# Nanobody changes against an Empedobacter lipoprotein

The target is a lipoprotein from Empedobacter.

Target sequence: MLKKILFLFIGMLIINSCTPLYNKKYLIKGDYPKITNNIETNGYYYRQYEKDGGITMLVLLNNGIAHIPNTGYGINDCGSPIDLECDIRIKEEQLVKFSNMKIDTDKQSNANIFLWNWGKYEIKNDTITIQWFYNIHGRLFLAEEKGKIINSKSIHFFNSKSYYSKKSQSGKSINNLYEFKPFDISVLYKKIPKRLIDKK

Starting nanobody (both chains are numbered sequentially, with no antibody scheme): QVQLQESGGGLVQAGGSLRLSCAASGSPVSIMVVGWYRQAPGKLRELVAAITIDGITKYADSVKGRFTISRDNAKNTVYLQMNSLKAEDTAVYYCNAKVNDFGRLERYWGQGTQVTVSS

Backbone model:
Amino acid sequence: MLKKILFLFIGMLIINSCTPLYNKKYLIKGDYPKITNNIETNGYYYRQYEKDGGITMLVLLNNGIAHIPNTGYGINDCGSPIDLECDIRIKEEQLVKFSNMKIDTDKQSNANIFLWNWGKYEIKNDTITIQWFYNIHGRLFLAEEKGKIINSKSIHFFNSKSYYSKKSQSGKSINNLYEFKPFDISVLYKKIPKRLIDKK
Amino acid sequence: QVQLQESGGGLVQAGGSLRLSCAASGSPVSIMVVGWYRQAPGKLRELVAAITIDGITKYADSVKGRFTISRDNAKNTVYLQMNSLKAEDTAVYYCNAKVNDFGRLERYWGQGTQVTVSS
């Protein structure tokens, strides 16, 4: 275990001080999306995994920033039977822990590469497009999902793609329903990577 | 396109041992969180054992001390060594991999392998 962690740090030390960021030309433009009343921004959207439990989160901030926290590879302690309340508690605790970390999410030396996953979103009518940068061997590439807003508390994502390659840009069909839960995510505004904010 | 193929199931007497294998293709097991789940008839699928990318293991209380999960990166395979088997271990055993796919943690499942423990 310790040797694997050290090996990962050594590999990261040979990379430049800023993690390379690819596919920026496809990133949704604009500092602030138009205000919309068909989504909620004072909490998170989540989806529970039906066969093995756990949730994934999607945070939509009121300034057009999207974040997918807690995408790490940790073991789900809620086990069996599947327990949504436990799954939610664990992920909320992880989000609070991240919110209290003193880390620079723009720096390559970030020890937890799963804390990336920041991007932007836009809404056109009832279609939402979310984008985020994800890590492939120390380099950040753009991923994207499209969804239908069912109501302010429910979004159905139907398409997923990555700009990593021409093949991945063909995308794939998905069928992922997210539900909203209110939660204090206000501290996440202080964690937005500066490289996502358009410079003027 | 991660694919998982389980093997090593079968019929065994109580007190016996089996070793399940989960062979992965499409991605290295060294970057997966791999778990073994089991489902007995009429029951929900439950976690048996899991191993993280950095080698941390977790076990269901009902199997602690009897089962061991391990990973062989050279063979791209994860194993479940099952010792001191009991009738209540009878189930279909499934391999699960959690892989970073487009920045999302995606799940992949094998087809399952039957383990039957006779008394």

All structures and binding outcomes here are computed predictions, not measurements.

## Trial 1: T52S and D101F

The way I see it, T52S with D101F is a large predicted loss for binding. In the parent sequence, CDR2 residue T52 rests against target I75, and CDR3 residue D101 forms a salt bridge with target K172. Serine drops a methyl group and phenylalanine drops the charge. The variant has no reliable pose, and either change could be responsible.

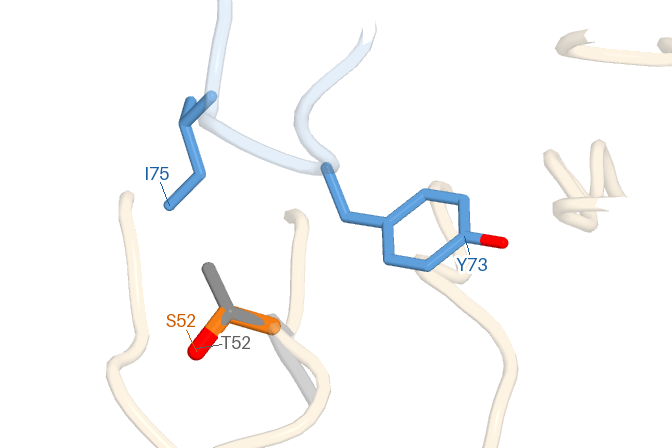
T52S near target Y73 and I75, with the old side chain gray, the new one orange and target residues blue. Dashes in these pictures mark polar contacts in a single prediction; some don't hold up in repeat predictions, and the text doesn't count them.

## Trial 2: F102M and R107F

F102M plus R107F against the parent sequence is a predicted tie. Both CDR3 residues at 102 make a backbone hydrogen bond to target W132, but methionine leans on W132 and Y134 where phenylalanine meets K161, S162, S168 and K172. F107 gives up arginine's salt bridge to target D52 and only grazes the surface. The pose shifts, and gains may offset losses. Neither change is kept.

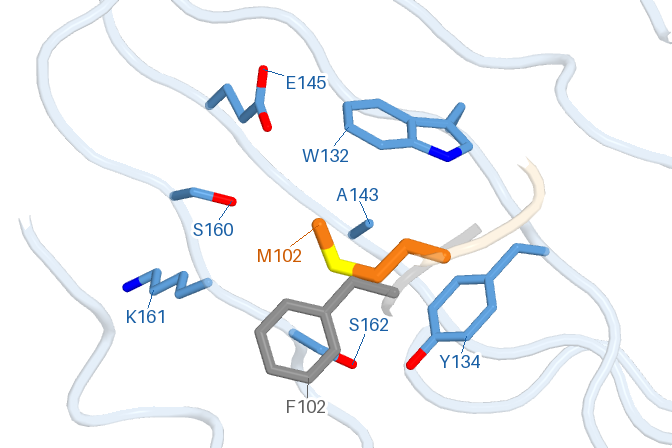
F102M near target W132, Y134, K161 and S162.

## Trial 3: D54I and G103W

In the modelled complex, D54I with G103W reduces affinity. Binder D54, in CDR2, has no stable contact, while G103, in CDR3, brushes target N117, W132 and Y134. Tryptophan may crowd that spot, but the variant has no dependable pose and the two effects cannot be separated.

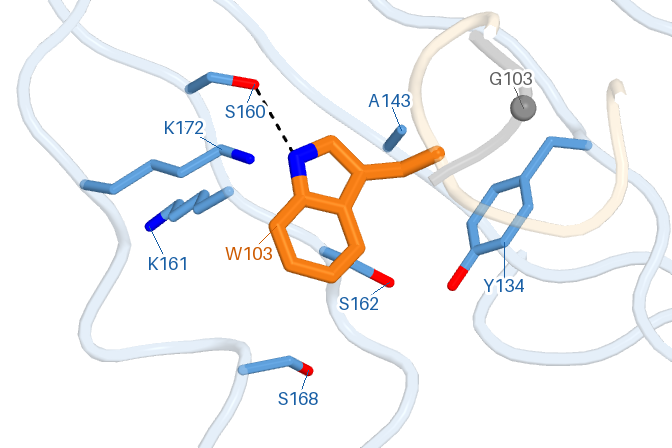
G103W near target Y134, A143 and K161.

## Trial 4: K98R and G103N

The binder with K98R and G103N is predicted to be a much weaker hit than the parent sequence. CDR3 residue K98 pairs with target D52. Arginine keeps that charge in a bulkier form, and asparagine adds a side chain where glycine has none. No convincing pose emerges to show which matters.

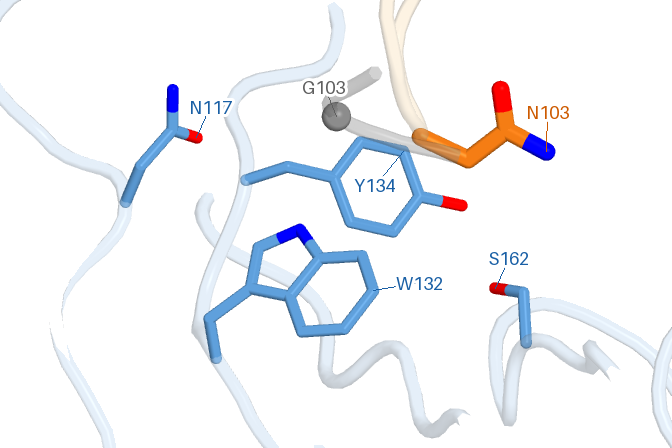
G103N near target N117, W132 and Y134.

## Trial 5: F102M

I read F102M alone as a predicted gain for binding. The backbone hydrogen bond to target W132 stays, while the side chain leaves K161, S168 and K172 for Y134 and A143, still touching S162. Flexible methionine plausibly fits this more hydrophobic patch better than a rigid ring. Framework L47 also gains a backbone hydrogen bond to target S80. F102M joins the parent sequence.

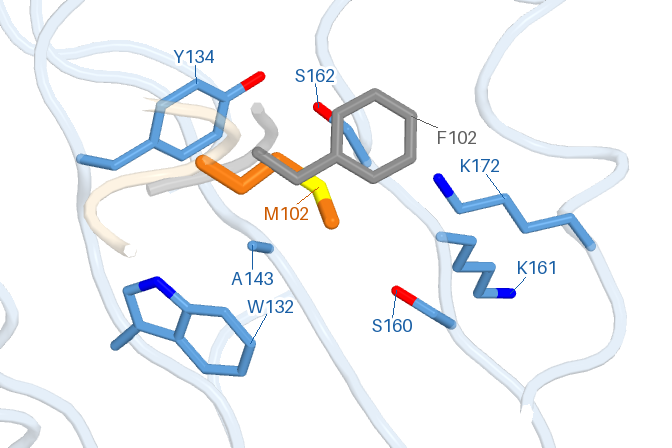
F102M near target W132, Y134, A143 and S162.

## Trial 6: N100T

Between N100T and the parent sequence, the predicted advantage goes to the parent. Neither side chain at this CDR3 position holds a target contact, so the effect looks indirect. Binder E106 and W109 gain hydrogen bonds, but binder K58 loses its salt bridge to target D77, and Y37 and L47 lose contacts too. Branched threonine may alter the loop's shape.

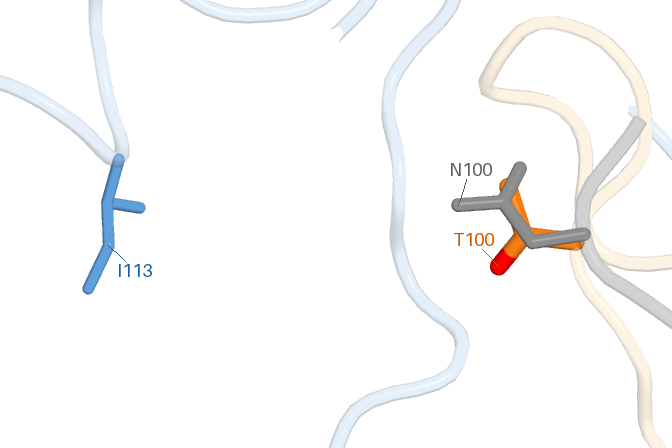
N100T near target I113.

## Trial 7: G103W

For the binder in complex, G103W alone sharply lowers predicted affinity. G103 now makes a backbone hydrogen bond to target N117, and the tryptophan variant finds no reliable pose. I infer that this close approach needs glycine's small size or backbone freedom.

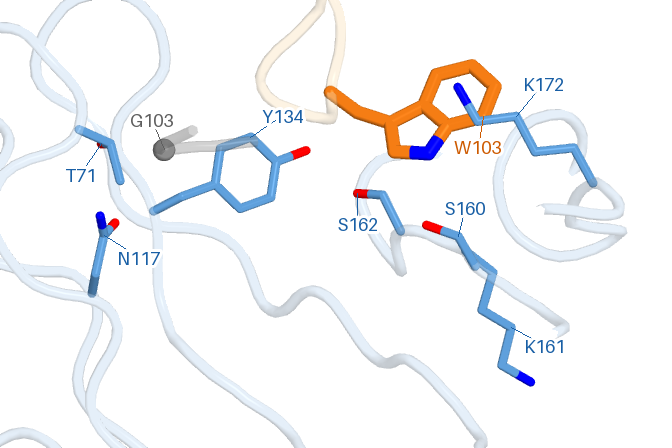
G103W near target N117 and Y134.

## Trial 8: G103N and E106Y

With G103N and E106Y, the binder is expected to be a far weaker hit than the parent sequence. Asparagine replaces the glycine bonded to target N117, and neutral tyrosine cannot reproduce the salt bridge from CDR3 residue E106 to target R47. The pose is uncertain, and either change could contribute.

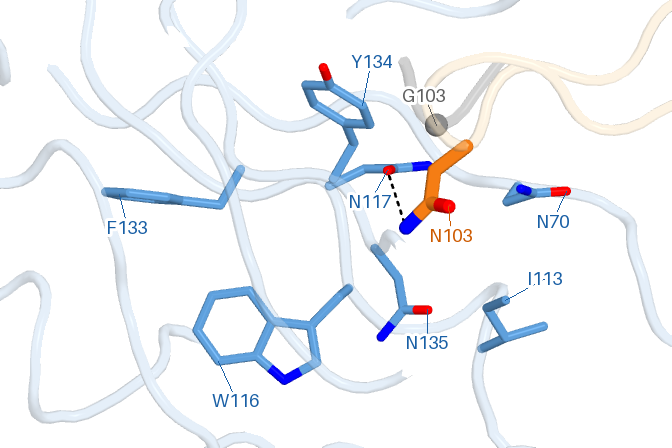
G103N near target N117, Y134 and N135.

## Trial 9: V33P and R104E

As I see it, V33P with R104E is a heavy predicted loss. CDR3 residue R104 lies against target I68 and W132, hydrogen-bonds to Y178 and pairs with E145, despite the nearby positive R47. Glutamate would likely repel E145. However, proline could also distort CDR1, where V33 skims target Y73, G74 and I75. No trustworthy pose remains.

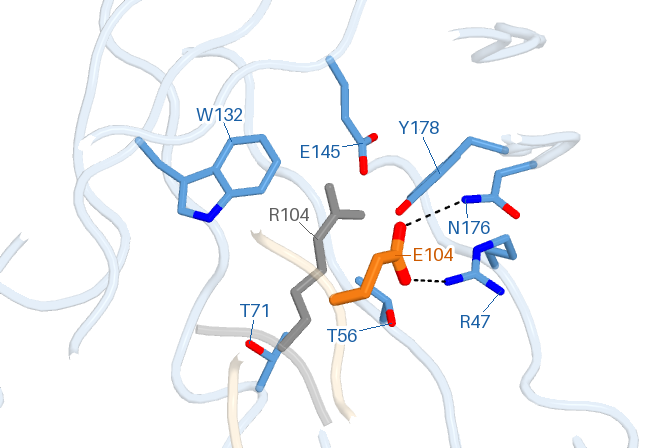
R104E near target R47, W132, E145 and Y178.

## Trial 10: G103F

G103F versus the parent sequence gives the parent a wide predicted advantage. The glycine's approach to target N117 gives way to an unresolved pose. A ring smaller than tryptophan's is apparently still too much.

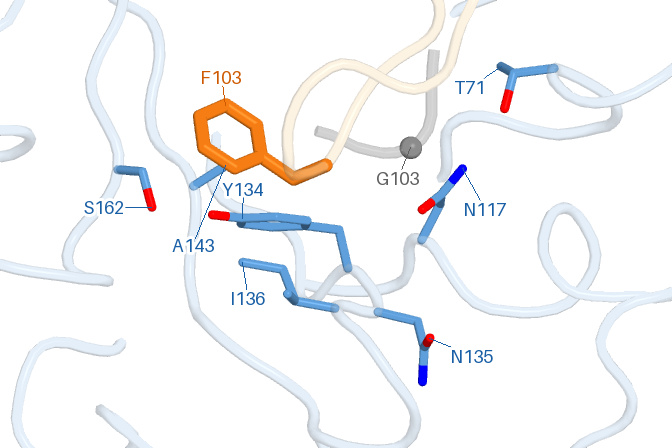
G103F near target N117, Y134 and N135.

## Trial 11: P28I and V34M

In the computed complex, P28I with V34M strongly enhances affinity. Neither CDR1 position holds a target contact before or after, so direct contacts don't explain it. Removing proline and enlarging residue 34 may reshape the loop or its support, though neither can be credited alone.

The pose shifts. Framework L44 moves from target P81 to S80, framework R45 meets target G79, and CDR2 residue K58 hydrogen-bonds to target N76, while binder Y37 and L47 lose contacts. Both changes join the parent sequence.

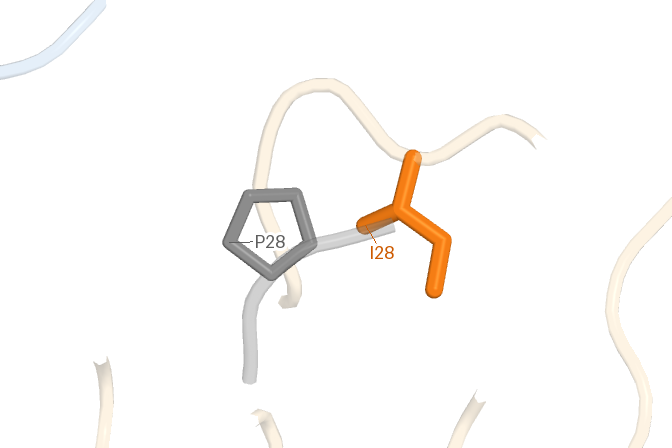
P28I, with no target residue close enough to be drawn.

## Trial 12: N100D and R107Y

The binder carrying N100D and R107Y is a much weaker predicted hit than the parent sequence. In the parent's pose, R107 forms salt bridges with target D77 and D87 and hydrogen-bonds to the backbone of D52 and G53. Tyrosine merely rests on target Y49 and G53, leaving those acids without their arginine partner. Residue 100 also swaps its hydrogen bond from target N135's backbone to Y73, and the pose moves, so the blame may be shared.

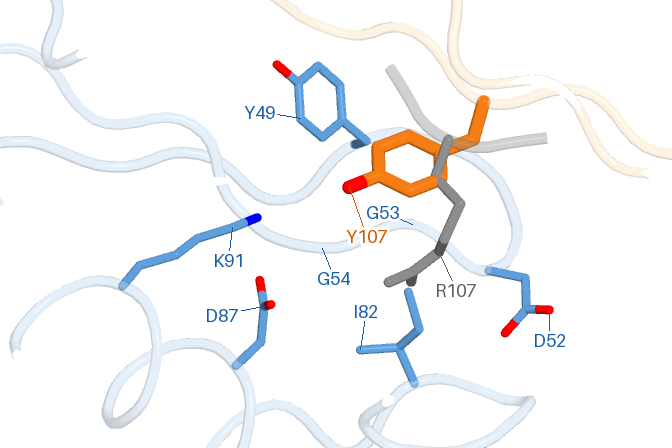
R107Y near target Y49, D52, G53 and D87.

## Trial 13: D101M and M102I

To my eye, D101M with M102I is a major predicted loss. Binder D101 now pairs with target R47 and hydrogen-bonds to Y49, whereas methionine holds no contact. I102 keeps the backbone bond to target W132 and touches Y134, but loses packing against W132 and A143, perhaps because it is shorter and branched. The pose shifts, and both losses could matter.

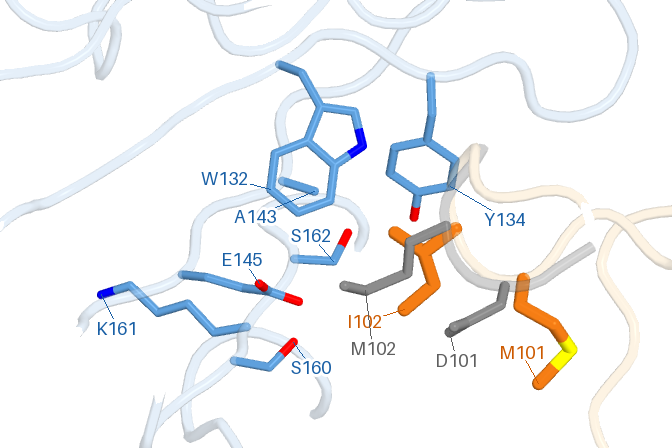
M102I, from the variant that also carries D101M, near target W132, Y134 and A143.

## Trial 14: D54G

Set against the parent sequence, D54G is a predicted draw. Binder D54 only grazes target Y73, so there seems little to lose. New contacts from binder K98 to target D77 and binder G103 to target N70 bring no clear benefit, and D54 stays.

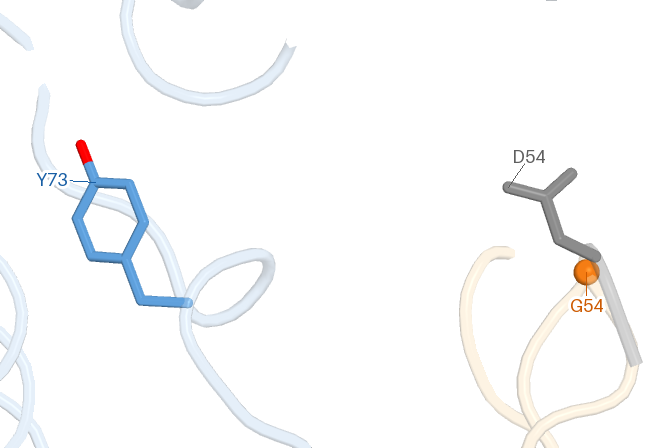
D54G near target Y73.

## Trial 15: T52D and G103F

In complex with the target, T52D with G103F greatly reduces modelled affinity, leaving no credible pose. Binder T52 sits against target Y73 and I75, a patch probably ill suited to a charge. But G103F is very damaging by itself, so this says little about aspartate.

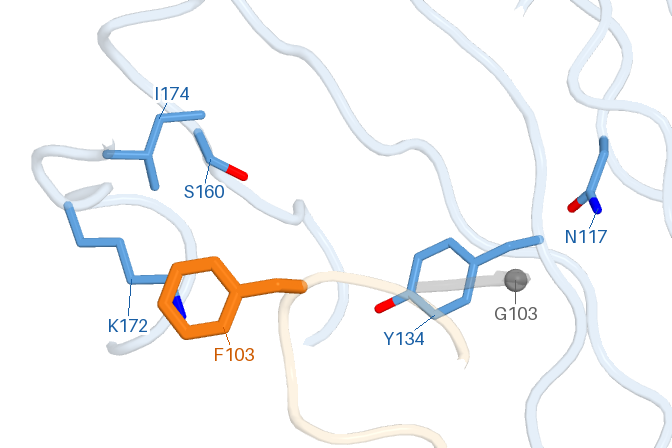
G103F near target N117 and Y134.

## Trial 16: G103Y

The G103Y binder is predicted to be a far weaker hit than the parent sequence, with no settled pose. Tyrosine's hydroxyl does not rescue an aromatic ring here, which again suggests that the backbone contact with target N117 depends on glycine.

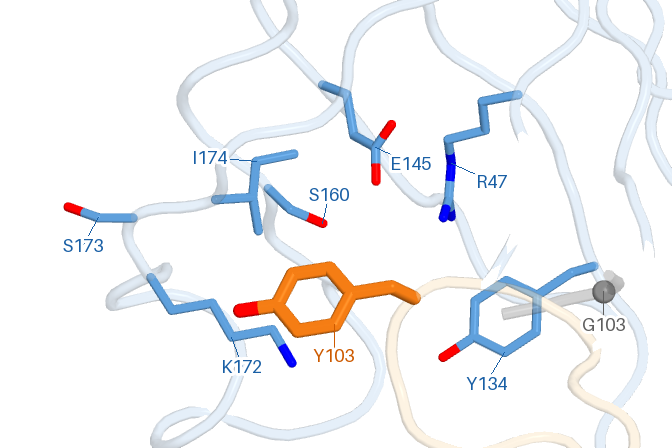
G103Y near target R47, Y134 and E145.

## Trial 17: R104G

My reading is that R104G is a large predicted loss for binding. Glycine removes both the packing against target T56, I68 and W132 and the salt bridge to E145, and no reliable pose is found. As a lone change, it points to the arginine itself mattering, although added loop flexibility could contribute.

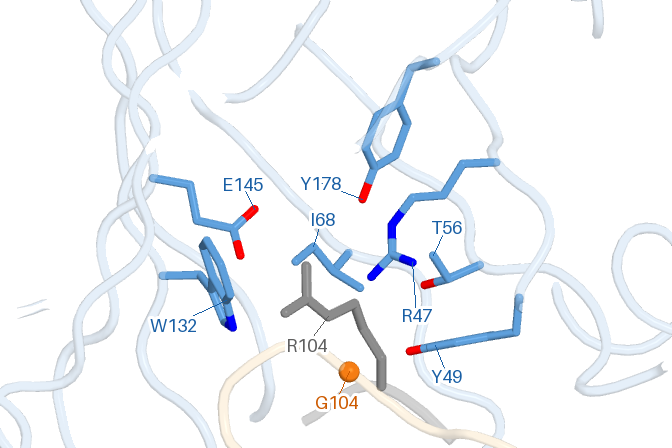
R104G near target T56, I68, W132 and E145.

## The best design and what this target wants

The best design carries P28I, V34M and F102M. It has a confidently modelled interface and is predicted to bind far better than the start.

Final sequence: QVQLQESGGGLVQAGGSLRLSCAASGSIVSIMVMGWYRQAPGKLRELVAAITIDGITKYADSVKGRFTISRDNAKNTVYLQMNSLKAEDTAVYYCNAKVNDMGRLERYWGQGTQVTVSS

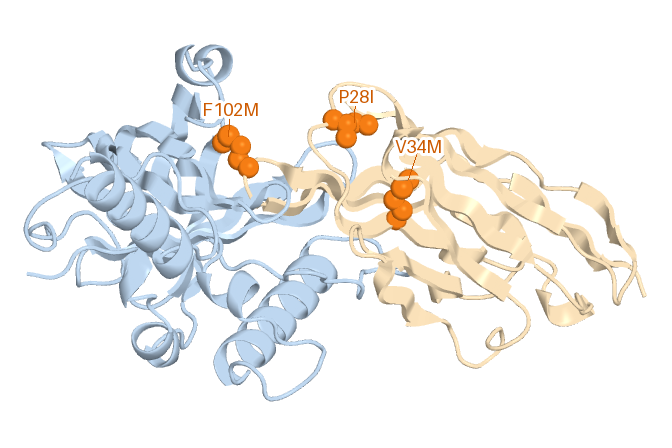
The final complex, with the target pale blue, the binder pale orange and the changed side chains as orange spheres.

The predictions favor an interface led by CDR3: methionine at 102 against target W132, Y134 and A143, glycine at 103 beside target N117, and arginine at 104 reaching target E145. They also favor an acid at 101 for target R47 and arginine at 107 for target D77 and D87, though those positions were only changed in pairs.

Around that core, binder N100 hydrogen-bonds to target N135, while binder T52, K58 and K98 hold the target's loop from Y73 to D77. In CDR1, I28 and M34 are favored together, apparently for indirect reasons. Position 54 tolerates glycine.

The predictions argue against bulk at 103, where every replacement tried appears in a poorer variant, against threonine at 100, and against stripping the charged side chains that meet complementary charges on the target.